# Maturing a Nanobody Against a Mixed Greasy and Polar Enzyme Surface

The surface patch studied here sets a mixed chemical problem. Isoleucine, valine and alanine side chains offer greasy ground that rewards burying nonpolar groups. Threonines and exposed backbone want hydrogen-bonding partners, and a lysine and an arginine add positive charge. A good binder has to satisfy all three at once.

The target is the probable inosine/xanthosine triphosphatase from Methanobacteriales, possibly one domain of it. The binder is a nanobody of 112 residues. Nothing here was measured in a laboratory: the structures are computed, and each effect was called from a structure prediction model's score for the interface.

Target sequence: MRVKVGSQNPVKIKAAKNVLEKIYKKVEVKGVKVDPGVPDQPIGLEQTIKGAINRAQRAYKDCDLSIGIESGLLEAPHTLTGYIDLQWCATYNGKTTTLGVSAGFEYPPKVIKKVLEEGKEVGDIMDKITGIKNLGEKTGAIAVLTRGLLDRTENTEQCILMAMIPYLNPKLYKLR

Starting nanobody: EVQLVESGGGLVQAGGSLRLSCVASGITGPLFFMAWYRQPPGNERDWVATIVGGDTGYADSVKGRFTVSRDNAKNTLYLQMNSLEPEDTATYYCWDFYEEIWGQGTLVTVSS

This is the structural model for those sequences.
């Protein structure tokens, strides 16, 4: 089973390998750099899901399955900040696209304020707060904010597994 | 009730080494995200080093000379300082991201 991930982020590549090796016996996963065709900090479902789908489709070459993963902020009522961060996963097999999403969380209010008022992306803000470059390819913000109870690899595995549900149940989802 | 207590400062000759410790008490979780800062005489606090999970970051001025580490069993953050220079003279503080608190500081003086 040859799989392409539409990113070179090692967390996304590792998460894809971890999930797909539980489903298929022999899996080869390779990351490829692609343009998501959406803003660097997606806001709203349209931008975030479009980015995930674009990454999966644009990574589909010489593979059986491609995966695109995009994080974005969703406006959500009754939250502390007004926004939930969600990671979306799109799969593409050359014909059909399936989608899944991770558990979501709120960033601290000061982070959301910088996104909305200064146009910064959450990854850059977290890099500045920690002093660690490319934190989203390493520990990641969710591990910081959960004090290590959930890491970014595990959170990313969630959205990949959710997107794979139709492949686990092809008759129920009418995937032939 | 959360407290951070730094120790290990002192007078050292240029080229020498010191190891600073910061003991945390009253913290309700692991020492996941902590940092060292320093305040040179008459100046503002400058970032020195961060440890977050398994990752570390360093200010350019200390890279290759300083190493931050942590022992969660002892609730202690460490800063190993090697090849000390007079410019490293400062009061060193540990900082906890979650409680947004500082220790009292420990003075390091590097003589020529």
């Amino acid at each position: 089973m040859r799989v392409k991930v539409g990113s070179q982020n090692p967390v996304k590549i590792k998460a894809a390998k971890n999930v797909l090796e539980k489903i298929y016996k022999k899996v080869e996963v390779k990351g490829v750099k692609v343009d998501p065709g959406v803003p660097d900090q997606p806001i709203g479902l349209e931008q975030t899901i479009k980015g995930a789908i674009n990454r999966a489709q644009r990574a589909y070459k010489d593979c059986d399955l491609s995966i695109g993963i995009e994080s974005g902020l969703l406006e959500a009522p009754h939250t502390l900040t007004g926004y939930i961060d969600l990671q979306w996963c799109a799969t593409y097999n050359g014909k059909t696209t399936t989608l899944g999403v991770s558990a979501g969380f709120e960033y601290p209010p000061k982070v959301i304020k910088k996104v909305l008022e200064e146009g910064k992306e959450v990854g850059d803000i977290m890099d500045k707060i920690t002093g660690i470059k490319n934190l989203g390819e390493k520990t990641g913000a969710i591990a910081v904010l959960t004090r290590g109870l959930l890491d970014r690899t595990e959170n990313t595995e969630q959205c990949i597994l959710m997107a794979m549900i139709p492949y686990l149940n092809p008759k129920l989802y009418k995937l032939r | 009730e959360v407290q951070l207590v730094e120790s290990g400062g002192g007078l050292v000759q240029a080229g020498g080494s010191l190891r600073l410790s910061c003991v945390a008490s009253g913290i309700t979780g692991p020492l996941f995200f902590m940092a060292w800062y320093r305040q040179p005489p008459g100046n503002e606090r400058d970032w020195v080093a961060t440890i977050v999970g398994g990752d570390t970051g360093y200010a350019d001025s200390v890279k290759g000379r300083f190493t931050v580490s942590r022992d969660n069993a002892k609730n202690t953050l460490y800063l190993q300082m090697n090849s000390l220079e007079p410019e490293d003279t400062a009061t060193y503080y540990c900082w906890d991201f979650y409680e947004e608190i500082w220790g009292q500081g420990t003075l390091v003086t590097v003589s020529s």

Residues are numbered sequentially along each chain, not by an antibody scheme. In the starting model, the binder's F32 and F33 (CDR1) and F97 (CDR3) covered the nonpolar ground around target residues I129, A143 and V144. T50 (CDR2) hydrogen-bonded to the backbone of target T130, D55 (CDR2) to target T139, and Y98 (CDR3) to the backbone of target V144, while also lying against target R147. This design was the first reference. Each trial changed the current reference, which was replaced only when a variant was predicted to be better.

## Trial 1: Y98I

This change put isoleucine at Y98 in CDR3. It was predicted to destabilize the complex with the target by a large margin, so the reference stood. Y98 had hydrogen-bonded to the backbone of target V144 and rested against target R147. Isoleucine has no hydroxyl or ring to do the same, which may explain the loss, but the model found no reliable placement for the variant, so its contacts cannot be read.

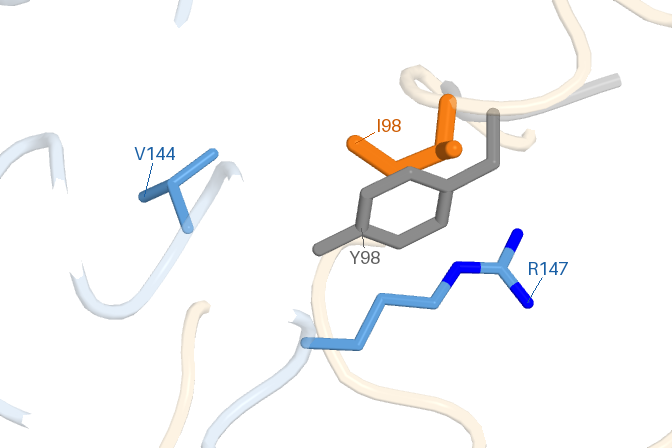
Close-up of Y98I with target residues V144 and R147; the old side chain is gray, the new one orange and the target's residues blue. Dashes in these pictures mark polar contacts in a single prediction; a bond that most other predictions lack is treated as absent in the text.

## Trial 2: Y98W

Here the same tyrosine became tryptophan. The variant's predicted grip on the target was far looser than before, and the reference was kept. Tryptophan is aromatic but larger, and it lacks tyrosine's hydroxyl; either difference could matter. Again no trustworthy pose emerged to show which.

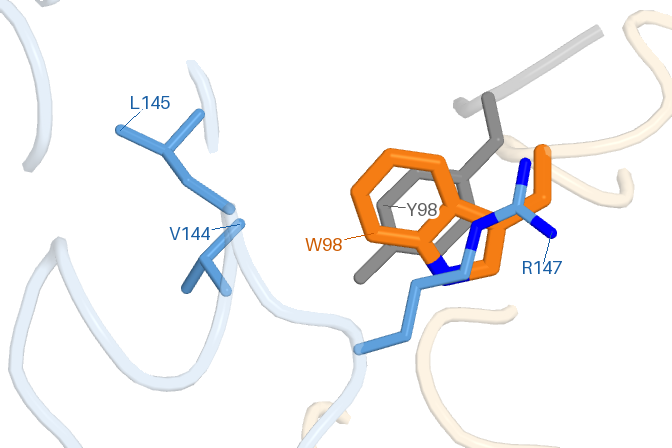
Close-up of Y98W with target residues V144, L145 and R147.

## Trial 3: T50Y

This change replaced T50, in CDR2, with tyrosine. Predicted binding affinity turned out lower, and the reference stayed. T50 had hydrogen-bonded to the backbone of target T130; Y50 lay against target I132 instead. Neighboring contacts moved too, with W47 leaving target G131 and D55 leaving target K138. The likely reason is size: tyrosine has a hydroxyl, but a much bulkier side chain.

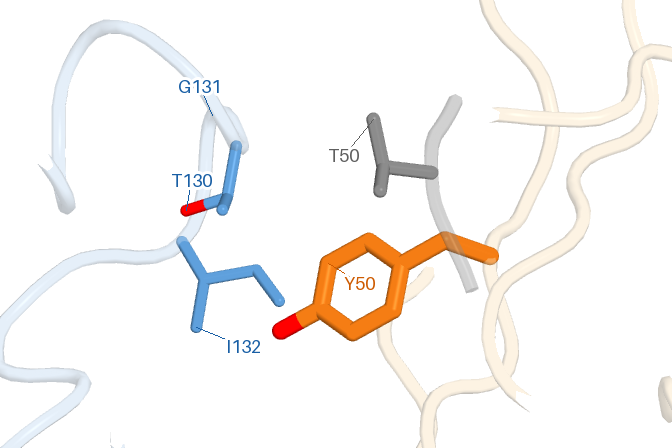
Close-up of T50Y with target residues T130, G131 and I132.

## Trial 4: T50L/G54H

Two CDR2 changes were made together: T50 to leucine and G54 to histidine. The pair was predicted to destabilize the complex with the target, so neither was carried forward. Neither new side chain held a steady contact with the target, and the hydrogen bond from position 50 to the backbone of T130 was gone. Leucine cannot make that bond, a plausible cause, though the share owed to G54H is unknown.

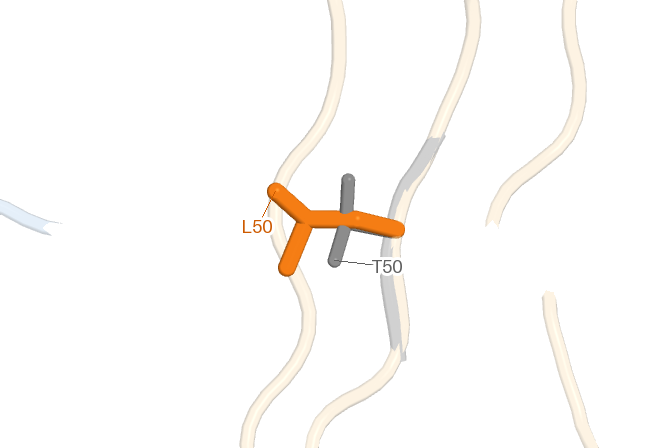
Close-up of T50L, with the old binder laid onto the new pose and no target residue close enough to be drawn.

## Trial 5: Y98F

This change turned Y98 into phenylalanine, in effect removing only the hydroxyl. The variant's predicted grip on the target was looser than before, and the reference remained. F98 still lay against target V144 and R147, but the hydrogen bond to the backbone of V144 disappeared, and F97 lost its contact with V144. The missing hydroxyl is the probable cause.

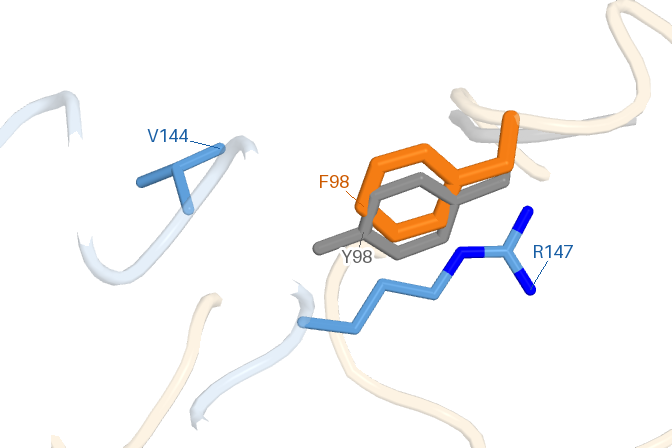
Close-up of Y98F with target residues V144 and R147.

## Trial 6: G29Y

In CDR1, G29 became tyrosine. Predicted binding affinity was about unchanged, and the reference was retained. G29 had made no steady contact, whereas Y29 rested against target R147. The added contact brought no clear predicted benefit, perhaps because it lay at the margin of the interface.

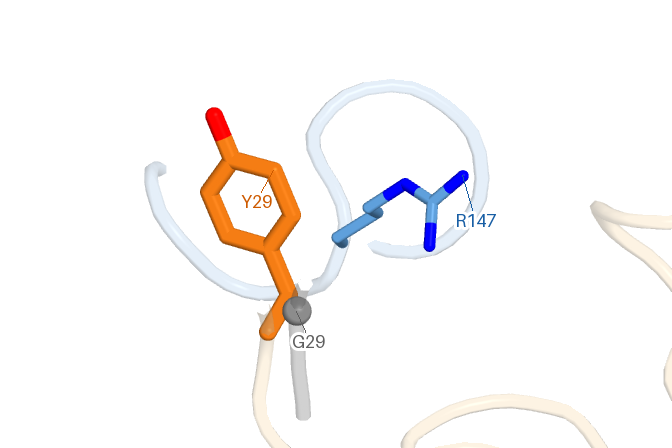
Close-up of G29Y with target residue R147.

## Trial 7: F32Y/T50S

This trial paired F32 to tyrosine in CDR1 with T50 to serine in CDR2. Together they were predicted to stabilize the complex with the target by a large margin, and both entered the new reference. Y32 kept most of the contacts of F32 and gained a hydrogen bond to target T139. S50 kept the hydrogen bond to the backbone of T130. G29 and P30 also gained backbone hydrogen bonds to R147, while D55 lost its bonds to T139. Added polarity at 32 and a smaller hydroxyl side chain at 50 may both have helped, but the trial cannot divide the credit.

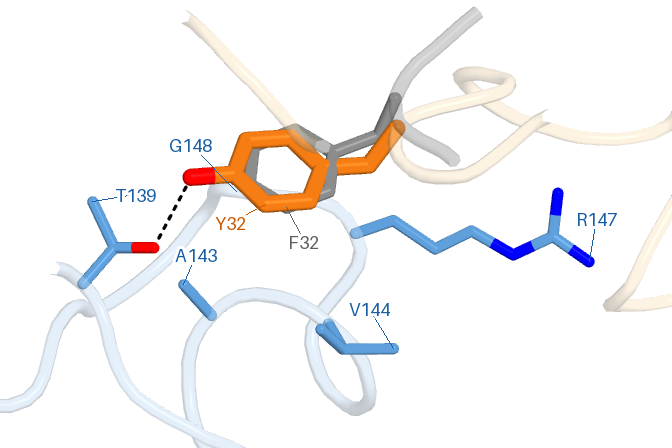
Close-up of F32Y with target residues T139, A143, V144, R147 and G148.

## Trial 8: G29E/Y32I

Two CDR1 changes came together: G29 to glutamate and Y32 to isoleucine. The variant's predicted grip on the target was about as tight as before, so the reference stood. E29 lay against target R147, where opposite charges should be compatible, but the backbone hydrogen bond from position 29 was lost. I32 gave up the hydrogen bond to T139 and the contact with A143. Gains and losses may have offset each other.

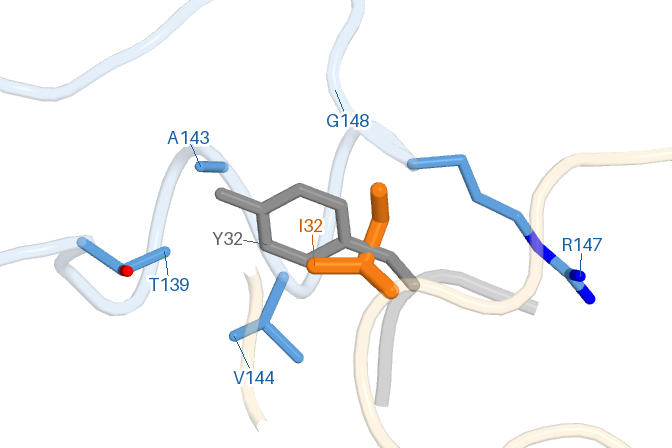
Close-up of Y32I with target residues T139, A143, V144, R147 and G148.

## Trial 9: Y98F

The tyrosine-to-phenylalanine change at 98 was tried again, now on the newer reference. Predicted binding affinity turned out far lower, and Y98 was kept. The hydrogen bond to the backbone of V144 vanished, as did those from G29 and P30 to R147 and from Y32 to T139. Loss of the hydroxyl again fits the result.

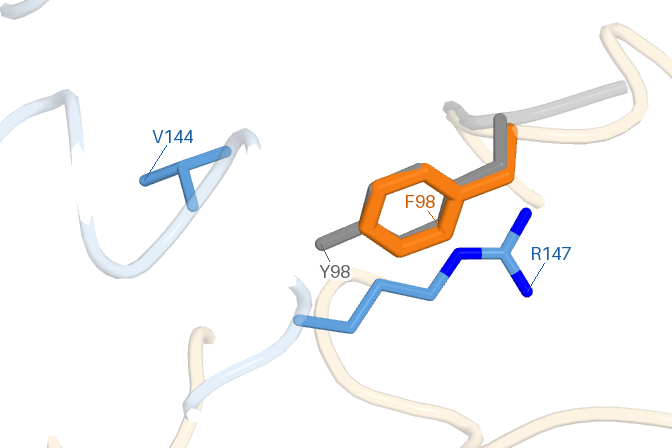
Close-up of Y98F with target residues V144 and R147.

## Trial 10: E99D

In CDR3, E99 became aspartate, which keeps the negative charge on a shorter side chain. This was predicted to stabilize the complex with the target, and D99 joined the reference. The contacts do not explain why: E99 had only grazed target R147, and D99 made no steady contact at all.

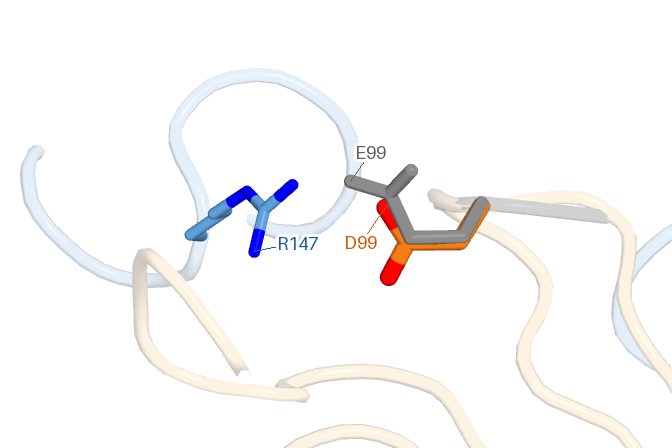
Close-up of E99D with target residue R147.

## Trial 11: F97I

This change put isoleucine at F97 in CDR3. The variant's predicted grip on the target was looser than before, and the reference stayed. F97 had covered target I129 and V144; I97 made only marginal contact with I129, and F33 lost its contacts with both residues. Isoleucine is nonpolar too, so the smaller, non-aromatic side chain probably left the patch less well filled.

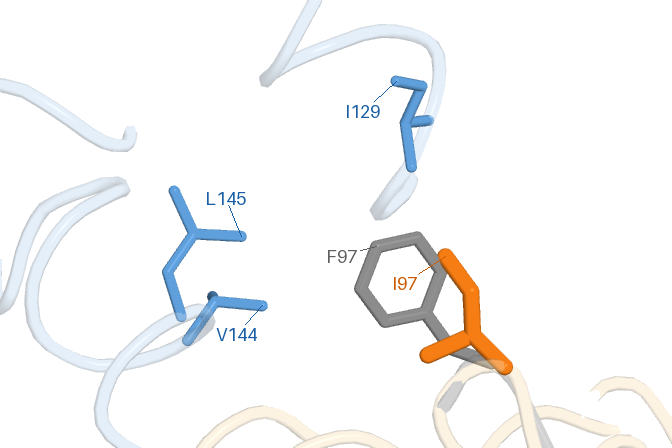
Close-up of F97I with target residues I129, V144 and L145.

## Trial 12: Y32A/F33W

Two neighbors in CDR1 changed: Y32 to alanine and F33 to tryptophan. Predicted binding affinity turned out far lower, and neither was carried forward. A32 lost every steady contact that Y32 had made with target A143, V144, R147 and G148, while W33 touched the same three residues as F33. The emptied position 32 is the likelier culprit, but the changes were not separated.

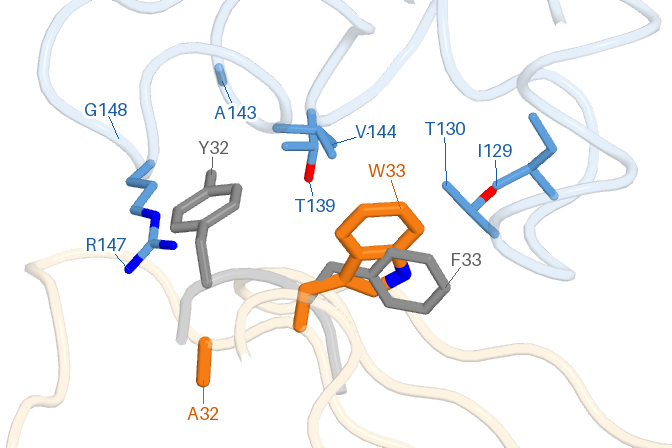
Close-up of Y32A and F33W with target residues I129, T130, T139, A143, V144, R147 and G148.

## Trial 13: G29L

Position 29 in CDR1 went from glycine to leucine. This was predicted to stabilize the complex with the target, and L29 entered the reference. It kept the backbone hydrogen bond to target R147 and added side-chain contact with the same residue. Gaining nonpolar contact without giving up that bond may be what helped.

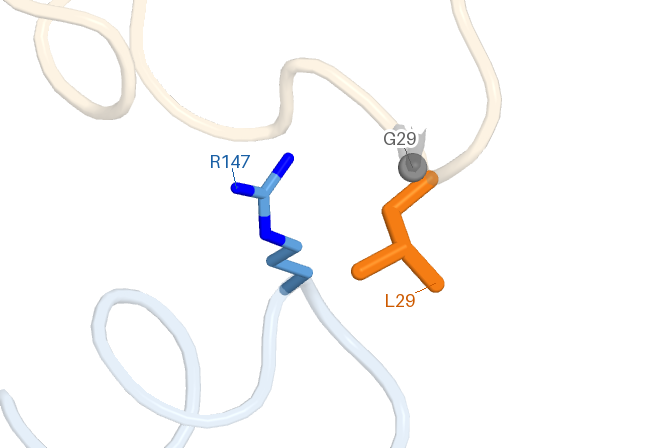
Close-up of G29L with target residue R147.

## Trial 14: Y98F

Phenylalanine at 98 was tested once more, on the updated reference. The variant's predicted grip on the target was looser than before, and Y98 stayed. F98 still touched V144 and R147 but lost the hydrogen bond to the backbone of V144, and L29 lost its backbone bond to R147. The absent hydroxyl remains the simplest explanation.

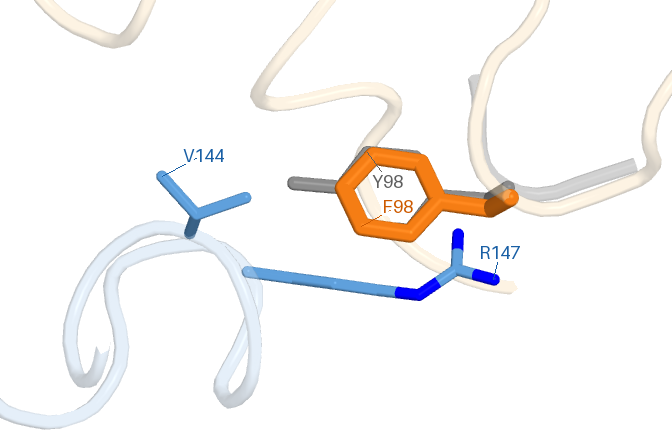
Close-up of Y98F with target residues V144 and R147.

## Trial 15: F33M

In CDR1, F33 became methionine. Predicted binding affinity turned out lower, and the reference was kept. M33 still reached target T130 and V144 but no longer touched I129. Methionine is nonpolar but lacks an aromatic ring, which probably covered this ground better.

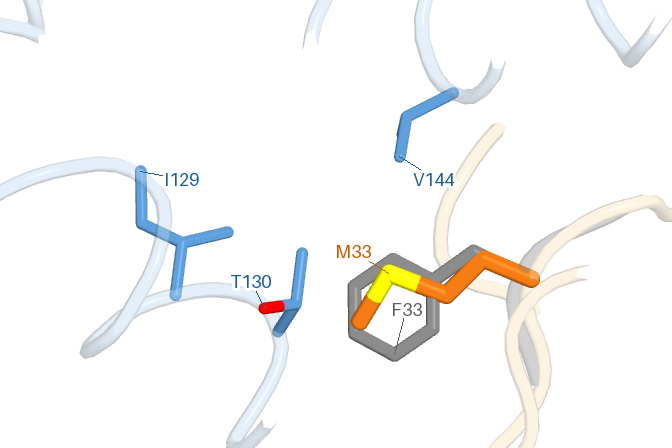
Close-up of F33M with target residues I129, T130 and V144.

## Trial 16: P30G/V52M

This trial joined P30 to glycine in CDR1 with V52 to methionine in CDR2. The pair was predicted to destabilize the complex with the target by a large margin, and the reference stood. G30 lost both the backbone hydrogen bond and the contact P30 had made with R147. M52 moved from target T130 and I132 to A143 and V144, and L29 lost its contacts with R147. Methionine's greater size may have disturbed the fit, but the two changes cannot be told apart.

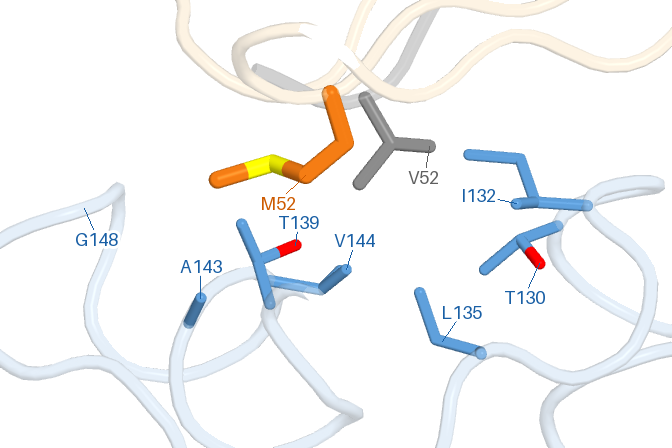
Close-up of V52M with target residues T130, I132, L135, T139, A143, V144 and G148.

## The Final Design

The best design overall carried G29L, F32Y, T50S and E99D, and was predicted to bind far better than the starting nanobody.

Final nanobody: EVQLVESGGGLVQAGGSLRLSCVASGITLPLYFMAWYRQPPGNERDWVASIVGGDTGYADSVKGRFTVSRDNAKNTLYLQMNSLEPEDTATYYCWDFYDEIWGQGTLVTVSS

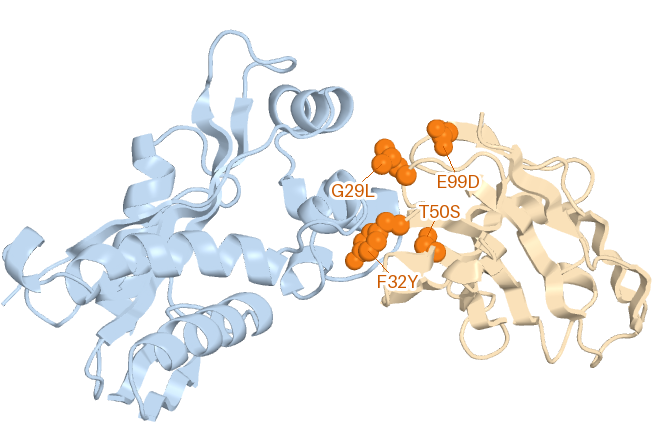
The whole final complex, with the target pale blue, the binder pale orange and the side chains that differ from the start shown as orange spheres.

## What This Target Wants from a Binder

The predictions most consistently favor tyrosine at 98. It needs both its ring, to lie against V144 and R147, and its hydroxyl, to bond to the backbone of V144. Isoleucine, tryptophan and phenylalanine were all predicted to be worse.

Around I129 and V144, the predictions favor phenylalanine at 33 and 97; methionine at 33 and isoleucine at 97 each fell short. Tryptophan at 33 was never tested alone.

At position 50, they favor a small side chain with a hydroxyl that can bond to the backbone of T130. Tyrosine was worse, as was leucine alongside G54H. Serine was part of a strong pair, but its own share is unknown.

Position 32 seems to need a side chain large enough to cover V144, R147 and G148. Tyrosine arrived in that same strong pair, yet isoleucine alongside G29E was about as good, so the hydroxyl is not clearly essential. Alanine is best avoided, though its evidence is shared with F33W.

Near R147, leucine at 29 was favored, while tyrosine, and glutamate paired with Y32I, brought no clear gain. Contact with the arginine is therefore not enough by itself; keeping the backbone hydrogen bond may matter too. Keeping P30 and V52 is the cautious choice, since they were only changed together. Aspartate at 99 was also favored, for reasons the contacts do not show.